# Designing an antibody Fv against a bacterial plasmid stabilization protein

The target is a bacterial plasmid stabilization protein, or possibly one domain of it: MYTIVVSHSAEKDLERLPNAILKRVVIAIDGLASEPRPSGCKKLKGEKEQLYRVRIGDYRIIYMIADKIQVVDIRRIRHRKEVYE

The starting Fv, numbered sequentially along VH and VL, is: VH: QVQLQQPGAELVQPGTSVRLSCKASGYTFTKYIIHWVKQRPGQGLEWIGEIAPYYGFTNYNEKFKTKATLTVDKSSSTAYMQLSSLTSEDSAVYYCTRSMVTPFYFQYWGQGTLVTVSA VL: DIQMTQSPASLSASVGETVTITCRASGNIEDDLAWYQQKQGKSPQLLVYNADTLEDGVPSRFSGSESGTQYSLKINSLQPEDFGSYYCQHYGTVPPTFGSGTKLELK

Folding the sequences together gives this model.
């Protein structure tokens, strides 16, 4: 089981979510503790850190996995139109 | 072999509560989301809600928010749904089903529990 | 909530025919759509997810497709085991909702 850590930026992102999406995002974050690489995850290329994203409706949860210390660090929750390449 | 085991039927009285069980086997219980789905004859399928088994976080269809309560017992790999204040509208088959964290489609289904609320 | 409008409600066909069932979403769900088969007295079984991806073990005569907010399930060369009910279901937002179903009957 991985420990979930939520960054300050991700906490602020959570505050802006529509309620129904927020609840599903919280469900997804819980599930990442047990399975940090679900079938719907994608590793983000070109990042210095090992970043992943999962899709929840129009939103993306962007997170880092530190396998050695078994931590999932939730970095951002962004609308798909807000995500830069 | 992934299995979600549900009792076949429950006969209950109006105004009472019932707790339906869904015993999971053949996989790591805490890695998947459990969902509950209602099916009435001729009414199709309705999603009731979901529960993540590790921390127990829930999300409900607003239609069922006061009707259903979802819980899990990780030690027995069992999910529960309690239906309260039963009426004839609650007579239906209730399925538990499993999804990945994402995407949220329903890969494995229990056989369903037929709940009959006697008038 | 996003609603799924499924058609037709019922369909009669013969073994060997090709049929198409459609669902239209009332809003944008991208490819977050699944198709299920339910035989009488049984639980639903997943056929297609992500609009066009076949679940493992599902025969290749089944195919899913999307165009805008319209989604189709096509069954080529119907077999006797294909008769039953079919449902689409979106998972693009909360709540996920199901189409009203299509009963596929032997002519």
């Amino acid at each position: 089981m991985y420990t979930i850590v939520v960054s300050h930026s991700a906490e602020k992102d959570l505050e802006r979510l529509p309620n129904a999406i927020l609840k599903r995002v919280v469900i997804a974050i819980d599930g990442l503790a047990s399975e940090p690489r679900p079938s719907g995850c994608k590793k983000l290329k070109g990042e210095k850190e090992q970043l992943y994203r999962v899709r929840i409706g129009d939103y993306r949860i962007i997170y880092m996995i530190a396998d050695k210390i078994q931590v999932v660090d939730i970095r951002r929750i962004r609308h798909r139109k807000e995500v830069y390449e | 072999q992934v299995q979600l085991q549900q009792p076949g039927a429950e006969l209950v009285q109006p105004g009472t509560s019932v707790r339906l069980s869904c015993k999971a086997s053949g996989y790591t219980f805490t890695k998947y989301i459990i969902h509950w789905v209602k099916q009435r004859p001729g009414q199709g399928l309705e999603w009731i809600g979901e529960i993540a088994p590790y921390y127990g976080f829930t999300n409900y269809n607003e239609k069922f928010k006061t009707k259903a309560t979802l819980t899990v017992d990780k030690s027995s790999s069992t999910a529960y749904m309690q239906l309260s204040s039963l009426t004839s509208e609650d007579s239906a088959v209730y399925y538990c089903t499993r999804s990945m964290v994402t995407p949220f489609y329903f890969q494995y289904w229990g056989q369903g529990t037929l709940v009959t609320v006697s008038a | 909530d996003i609603q799924m409008t499924q058609s037709p409600a019922s369909l009669s066909a013969s073994v060997g025919e090709t049929v198409t069932i459609t669902c239209r979403a009332s809003g944008n769900i991208e490819d977050d759509l699944a198709w299920y088969q339910q035989k009488q007295g049984k639980s639903p079984q997943l056929l297609v997810y992500n609009a066009d991806t076949l679940e493992d073990g599902v025969p290749s005569r089944f195919s899913g497709s999307e165009s805008g907010t319209q989604y189709s399930l096509k069954i080529n060369s119907l077999q006797p085991e294909d008769f039953g009910s079919y449902y689409c279901q979106h998972y693009g937002t909360v709540p996920p909702t199901f189409g009203s179903g299509t009963k596929l009957e032997l002519k």

All structures and outcomes here are computed predictions, plausible but untested by experiment.

## CDR-H2, CDR-H3 and CDR-L3

Problem: What happens when VH E50Q and VH F104A are made together?

Solution: The mutant is predicted to bind worse, so the starting design stays. VH E50 in CDR-H2 normally forms a salt bridge with target R24, while VH F104 in CDR-H3 rests against target R24 and I56. The mutant cannot be placed reliably, perhaps because it loses both charge pairing and aromatic packing around that arginine.

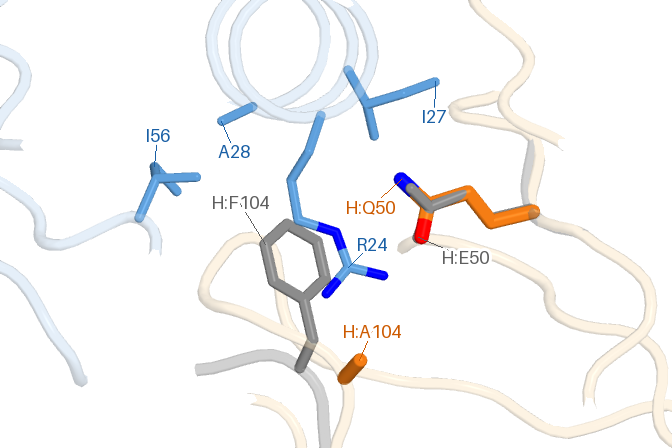
VH E50Q and F104A overlaid on the earlier pose, with old side chains gray, new ones orange, and target R24, I27, A28 and I56 blue. Only one of the repeated predictions is pictured each time, with dashes for its possible hydrogen bonds; some don't hold up in repeat predictions, and the text doesn't count them.

Problem: How do VH Y55R and VL V94I fare?

Solution: Predicted binding is stronger, and both enter the running best. In CDR-H2, the tyrosine simply touches target D30, whereas arginine pairs with its charge and lies along target V26 and I27. The larger isoleucine in CDR-L3 keeps target R24 and reaches A20. Nearby, VH F57 and T58 gain contacts, while VH I33 and V101 lose some.

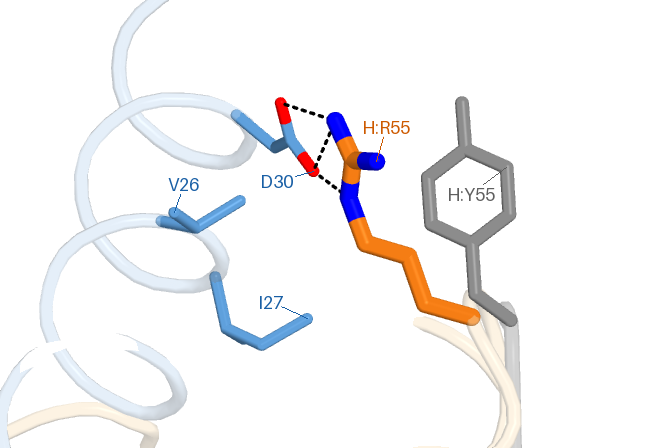
VH Y55R beside target V26, I27 and D30, with the old binder overlaid on the new pose.

Problem: What do VH Y54F and VL G92K do?

Solution: This mutant outperforms the running best in silico and replaces it. VH 54 meets target D30 with or without its hydroxyl. In CDR-L3, glycine only grazes target G57 and D58, but lysine hydrogen-bonds to the G57 backbone and forms a salt bridge with D58. That may outweigh its closeness to positive target R55 and R80, though neither replacement is tested alone.

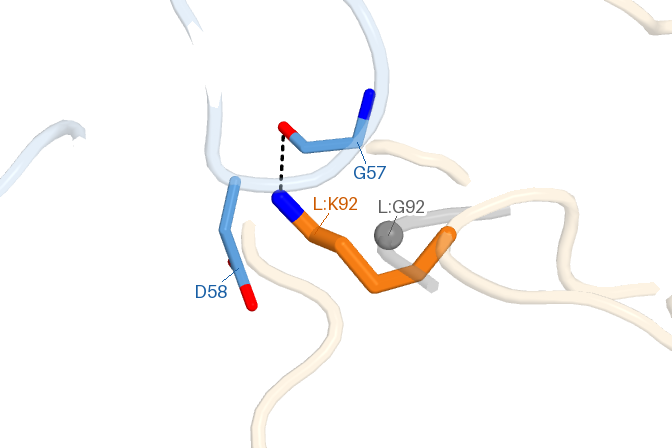
VL G92K beside target G57 and D58.

Problem: What follows from combining VH E50Q with VL I94V?

Solution: Predicted binding is far weaker, and neither is kept. Glutamine lacks the charge that pairs with target R24, and valine shortens the side chain touching target A20 and R24. No dependable pose emerges, so a loosened hold on that arginine is only an inference.

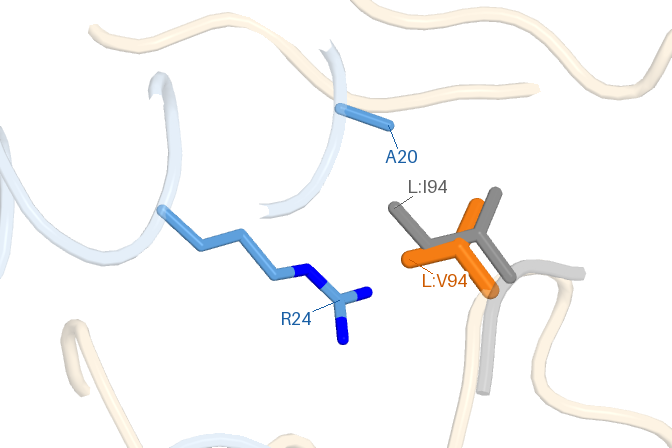
VL I94V overlaid on the earlier pose, near target A20 and R24.

Problem: How does the design respond to VH N59D and VL K92R?

Solution: It is predicted to bind much worse, and both are dropped. VH N59 in CDR-H2 hydrogen-bonds to the backbone of target A20, and aspartate may be unable to do so. Arginine may also fit target G57 less well than lysine. The mutant's placement is too uncertain to check either idea.

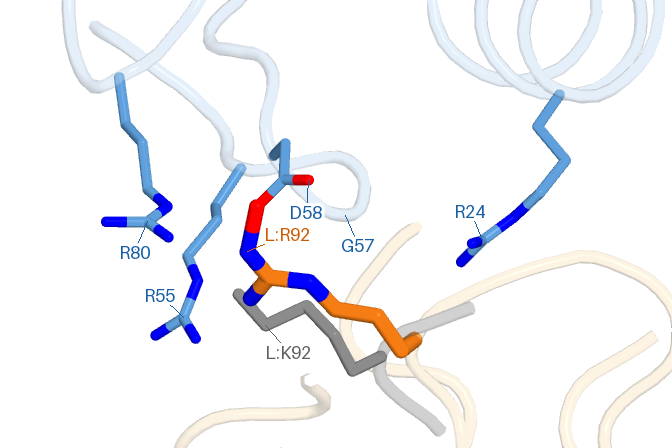
VL K92R with target R24, R55, G57, D58 and R80.

## The VL loops and the target helix

Problem: What is the effect of VL E30Y with VL D32E?

Solution: The pair is predicted to destabilize the complex greatly and is discarded. In CDR-L1, E30 forms salt bridges with target R55, R60 and R80, and D32 with target R55. Removing one acid and lengthening the other plausibly spoils this match, although the new contacts are unresolved.

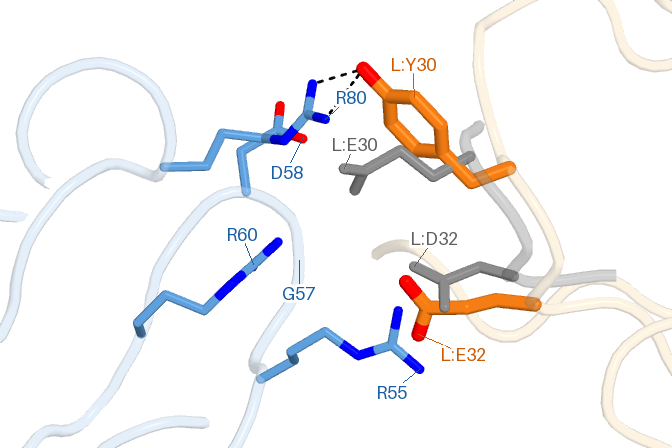
VL E30Y and D32E with target R55, G57, D58, R60 and R80.

Problem: What does VH A52Y do alone?

Solution: It is predicted to stabilize the complex and joins the running best. Alanine at this CDR-H2 position reaches only target I27. Tyrosine covers target I27 and D30 and hydrogen-bonds to D30, so its ring and hydroxyl seem to suit this partly greasy, partly polar helix. Meanwhile VH I33 regains target I27, and VH T102 shifts from target R55 and I56 to A28 and P38.

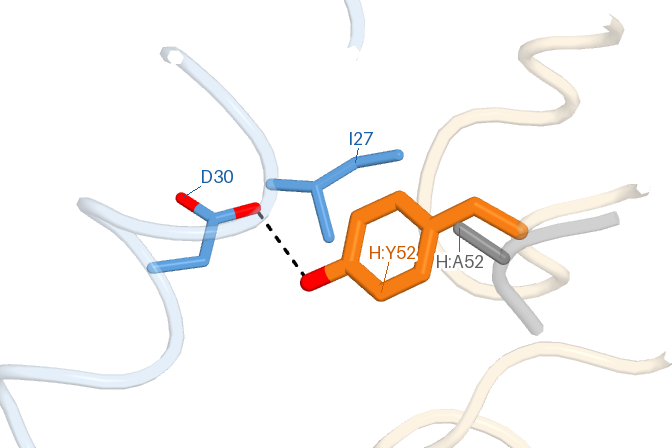
VH A52Y beside target I27 and D30.

Problem: What comes of VH F54R with VL E55A?

Solution: Predicted binding is about the same, and the running best stands. Either side chain at VH 54 only skims target D30, and VL 55 in CDR-L2 has no lasting target contact before or after. Both positions appear peripheral.

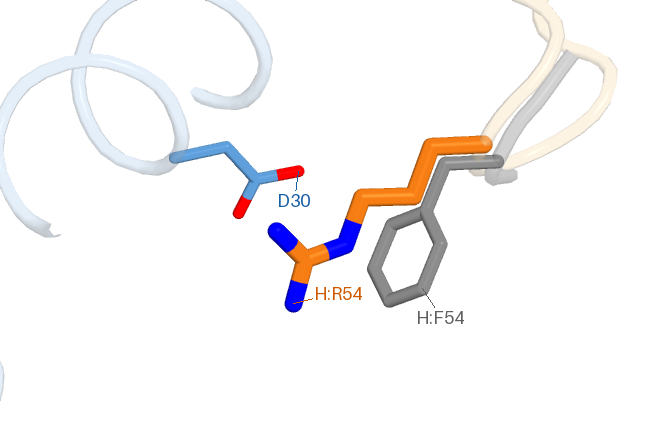
VH F54R beside target D30.

Problem: How does VH E50K affect the complex?

Solution: The mutant underperforms severely in silico and is rejected. Lysine puts a positive charge where glutamate pairs with target R24, and no reliable pose remains. Attraction probably turns into repulsion, and a need for an acid here also fits both mutants carrying VH E50Q.

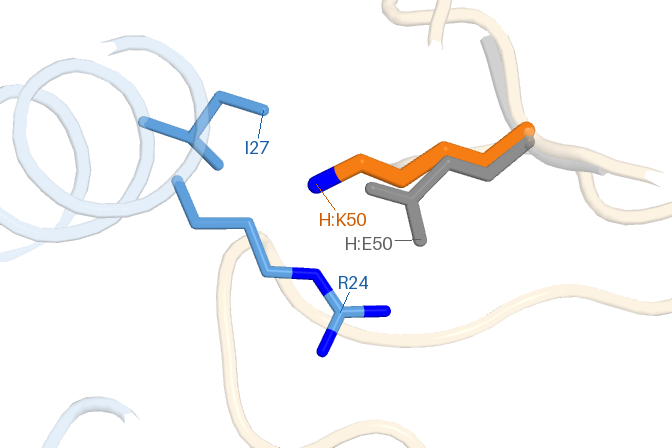
VH E50K overlaid on the earlier pose, near target R24 and I27.

Problem: What if VH K31R accompanies VH R55Y?

Solution: Predicted binding is much weaker, so neither is retained. VH 31 in CDR-H1, previously without a steady partner, gains a salt bridge to target D30. VH 55 trades its own bridge to D30 for a hydrogen bond and packing, and leaves target V26. The new bridge apparently cannot make up the loss.

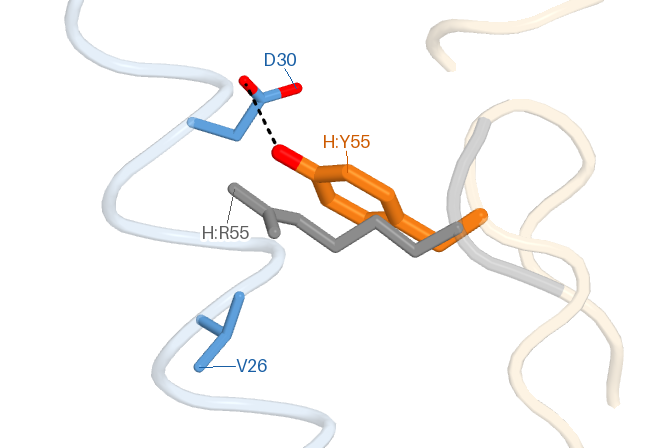
VH R55Y beside target V26 and D30.

Problem: How do VL D32Y and VL K92R perform together?

Solution: The mutant is predicted to bind worse and is set aside. Tyrosine leans on target R55 but cannot pair with its charge as aspartate does. Arginine at VL 92 bridges to target D58 but loses the backbone hydrogen bond to target G57. Either loss could be responsible.

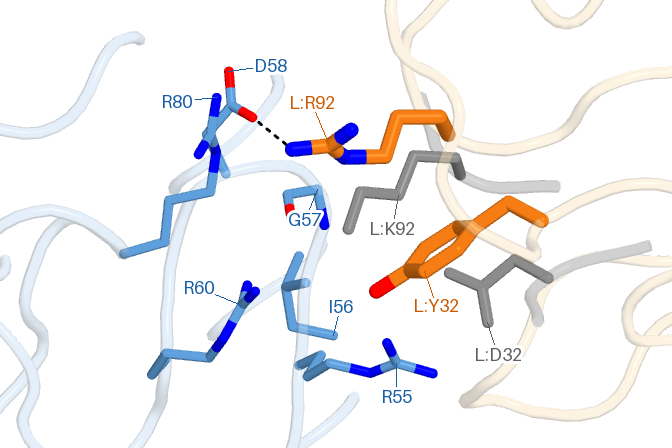
VL K92R and D32Y with target R55, I56, G57, D58, R60 and R80.

## CDR-H3 and its surroundings

Problem: What results from VH F54R plus VH T102V?

Solution: The mutant performs about equally in silico and is not adopted. Valine, similar in shape to threonine, preserves the CDR-H3 contacts with target A28 and P38, suggesting that the hydroxyl is dispensable. VH R54 makes fuller contact with target D30 than phenylalanine does, without evident benefit.

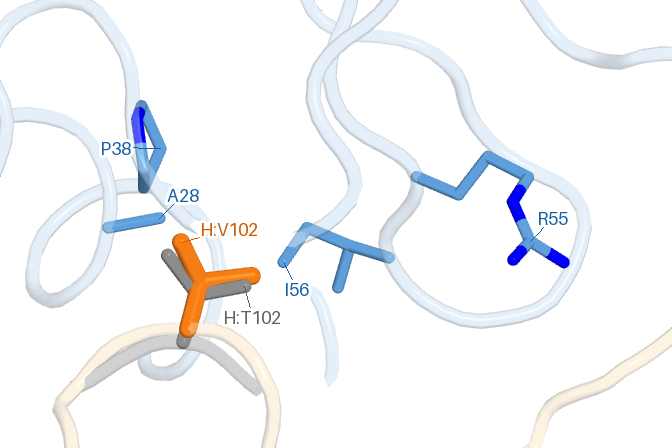
VH T102V with target A28, P38, R55 and I56.

Problem: And if VH T102V comes with VL T93S?

Solution: Predicted binding hardly moves, leaving the running best in place. Valine keeps target A28 and P38 and adds I56, while VL 93 in CDR-L3 has no steady contact in either form. Such conservative replacements seem to be tolerated here.

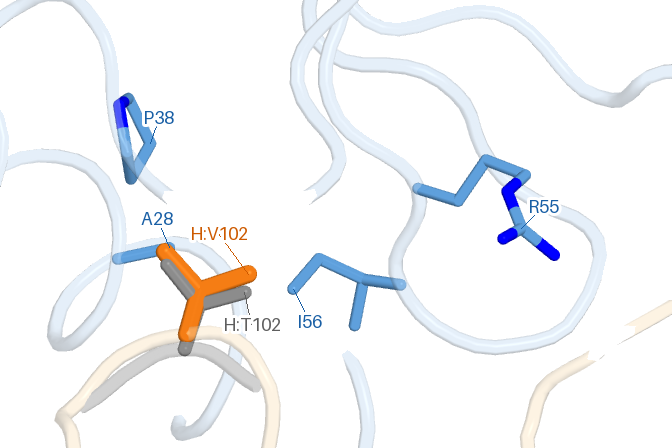
VH T102V near target A28, P38, R55 and I56.

## Around target D30

Problem: What does VH R55Y do by itself?

Solution: It is predicted to destabilize the complex sharply, so arginine stays. Tyrosine hydrogen-bonds to target D30 but gives up the salt bridge and the contact with target V26, and VH Y52 no longer rests against D30. This isolates the value of VH R55 in the running best, which probably comes from its charge and reach.

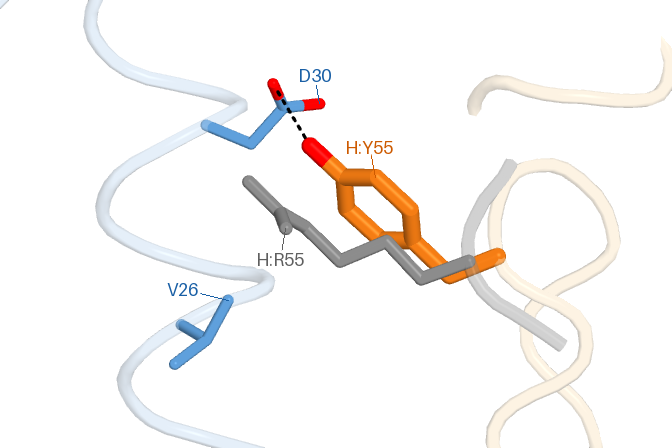
VH R55Y with target V26 and D30.

Problem: Where do VH Y52N and VH F57L lead?

Solution: The mutant is predicted to bind far worse and is not kept. VH Y52 covers target I27 and D30, and VH F57 spans target K23, V26 and I27. Smaller side chains may leave this helix face poorly covered, though there is no trustworthy pose to show it.

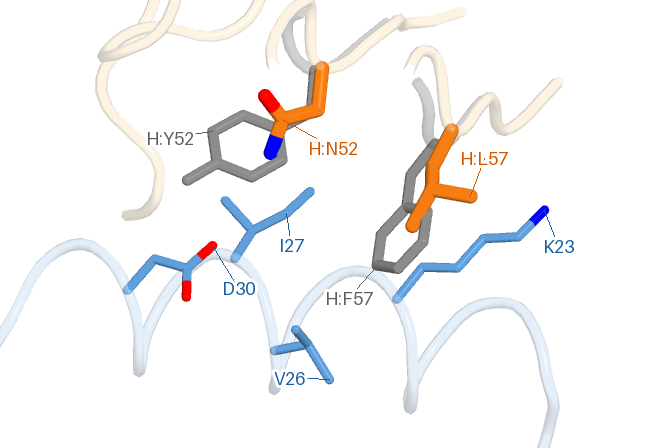
VH F57L and Y52N overlaid on the earlier pose, near target K23, V26, I27 and D30.

Problem: What about VH R55Y with VL E30G?

Solution: The pair underperforms heavily in silico and is dropped. It removes the charges that link VH 55 to target D30 and VL 30 to target R55 and R60, and the binding pose becomes uncertain. Since VH R55Y alone is very costly, the glycine's share is unknown.

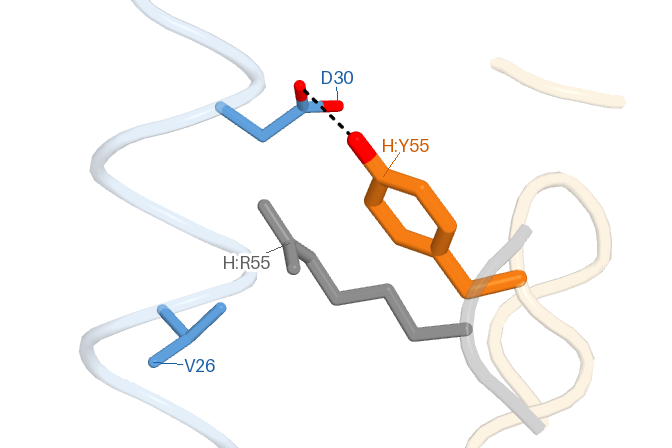
VH R55Y near target V26 and D30.

Problem: How does VH F54R fare on its own?

Solution: Predicted binding is essentially unchanged, and phenylalanine stays. Arginine turns a glancing contact with target D30 into a salt bridge. The contacts do not explain why this brings no gain, though VH Y52 and R55 may already satisfy that aspartate.

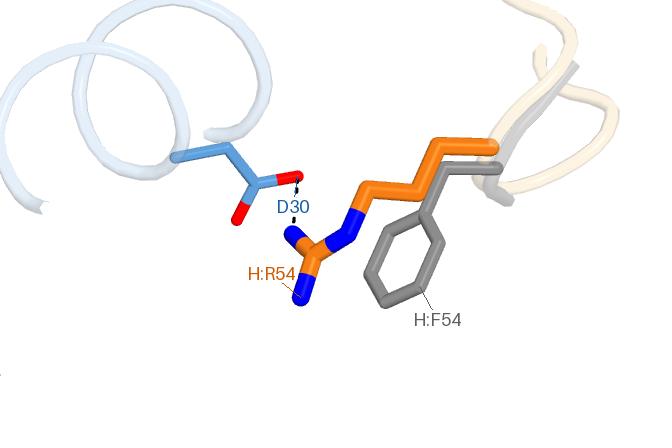
VH F54R with target D30.

## The whole interface

The overall best carries VH A52Y, Y54F and Y55R with VL G92K and V94I. It is predicted to bind far better than the start, with moderate confidence in the modelled interface.

Its sequence is: VH: QVQLQQPGAELVQPGTSVRLSCKASGYTFTKYIIHWVKQRPGQGLEWIGEIYPFRGFTNYNEKFKTKATLTVDKSSSTAYMQLSSLTSEDSAVYYCTRSMVTPFYFQYWGQGTLVTVSA VL: DIQMTQSPASLSASVGETVTITCRASGNIEDDLAWYQQKQGKSPQLLVYNADTLEDGVPSRFSGSESGTQYSLKINSLQPEDFGSYYCQHYKTIPPTFGSGTKLELK

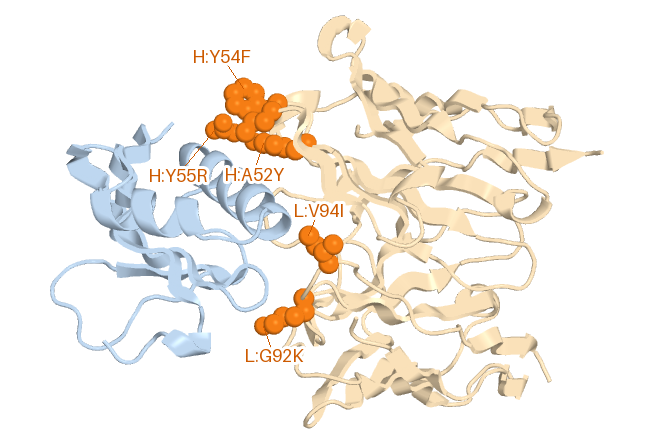
The final complex, with the target pale blue, the binder pale orange and the side chains that differ from the start as orange spheres.

Along the target helix, the predictions favor an acid at VH 50 for target R24, tyrosine at VH 52 for target I27 and D30, and arginine at VH 55 for target V26 and D30. Each is supported by a single replacement. Evidence from paired replacements also favors aromatic rings at VH 57 and 104, asparagine at VH 59 and isoleucine at VL 94.

Beside the helix, the predictions favor acids in CDR-L1 facing target R55 and R60, and lysine at VL 92 against the backbone of target G57, again judging from pairs. VH 54, VH 102, VL 55 and VL 93 tolerate the replacements tried.

The predictions argue against a positive charge at VH 50, tyrosine at VH 55, shrinking the aromatic side chains at VH 52, 57 and 104, and removing the CDR-L1 acids. They also favor keeping the salt bridge to target D30 at VH 55, since one from VH 31 does not substitute for it and an extra one from VH 54 brings no clear gain.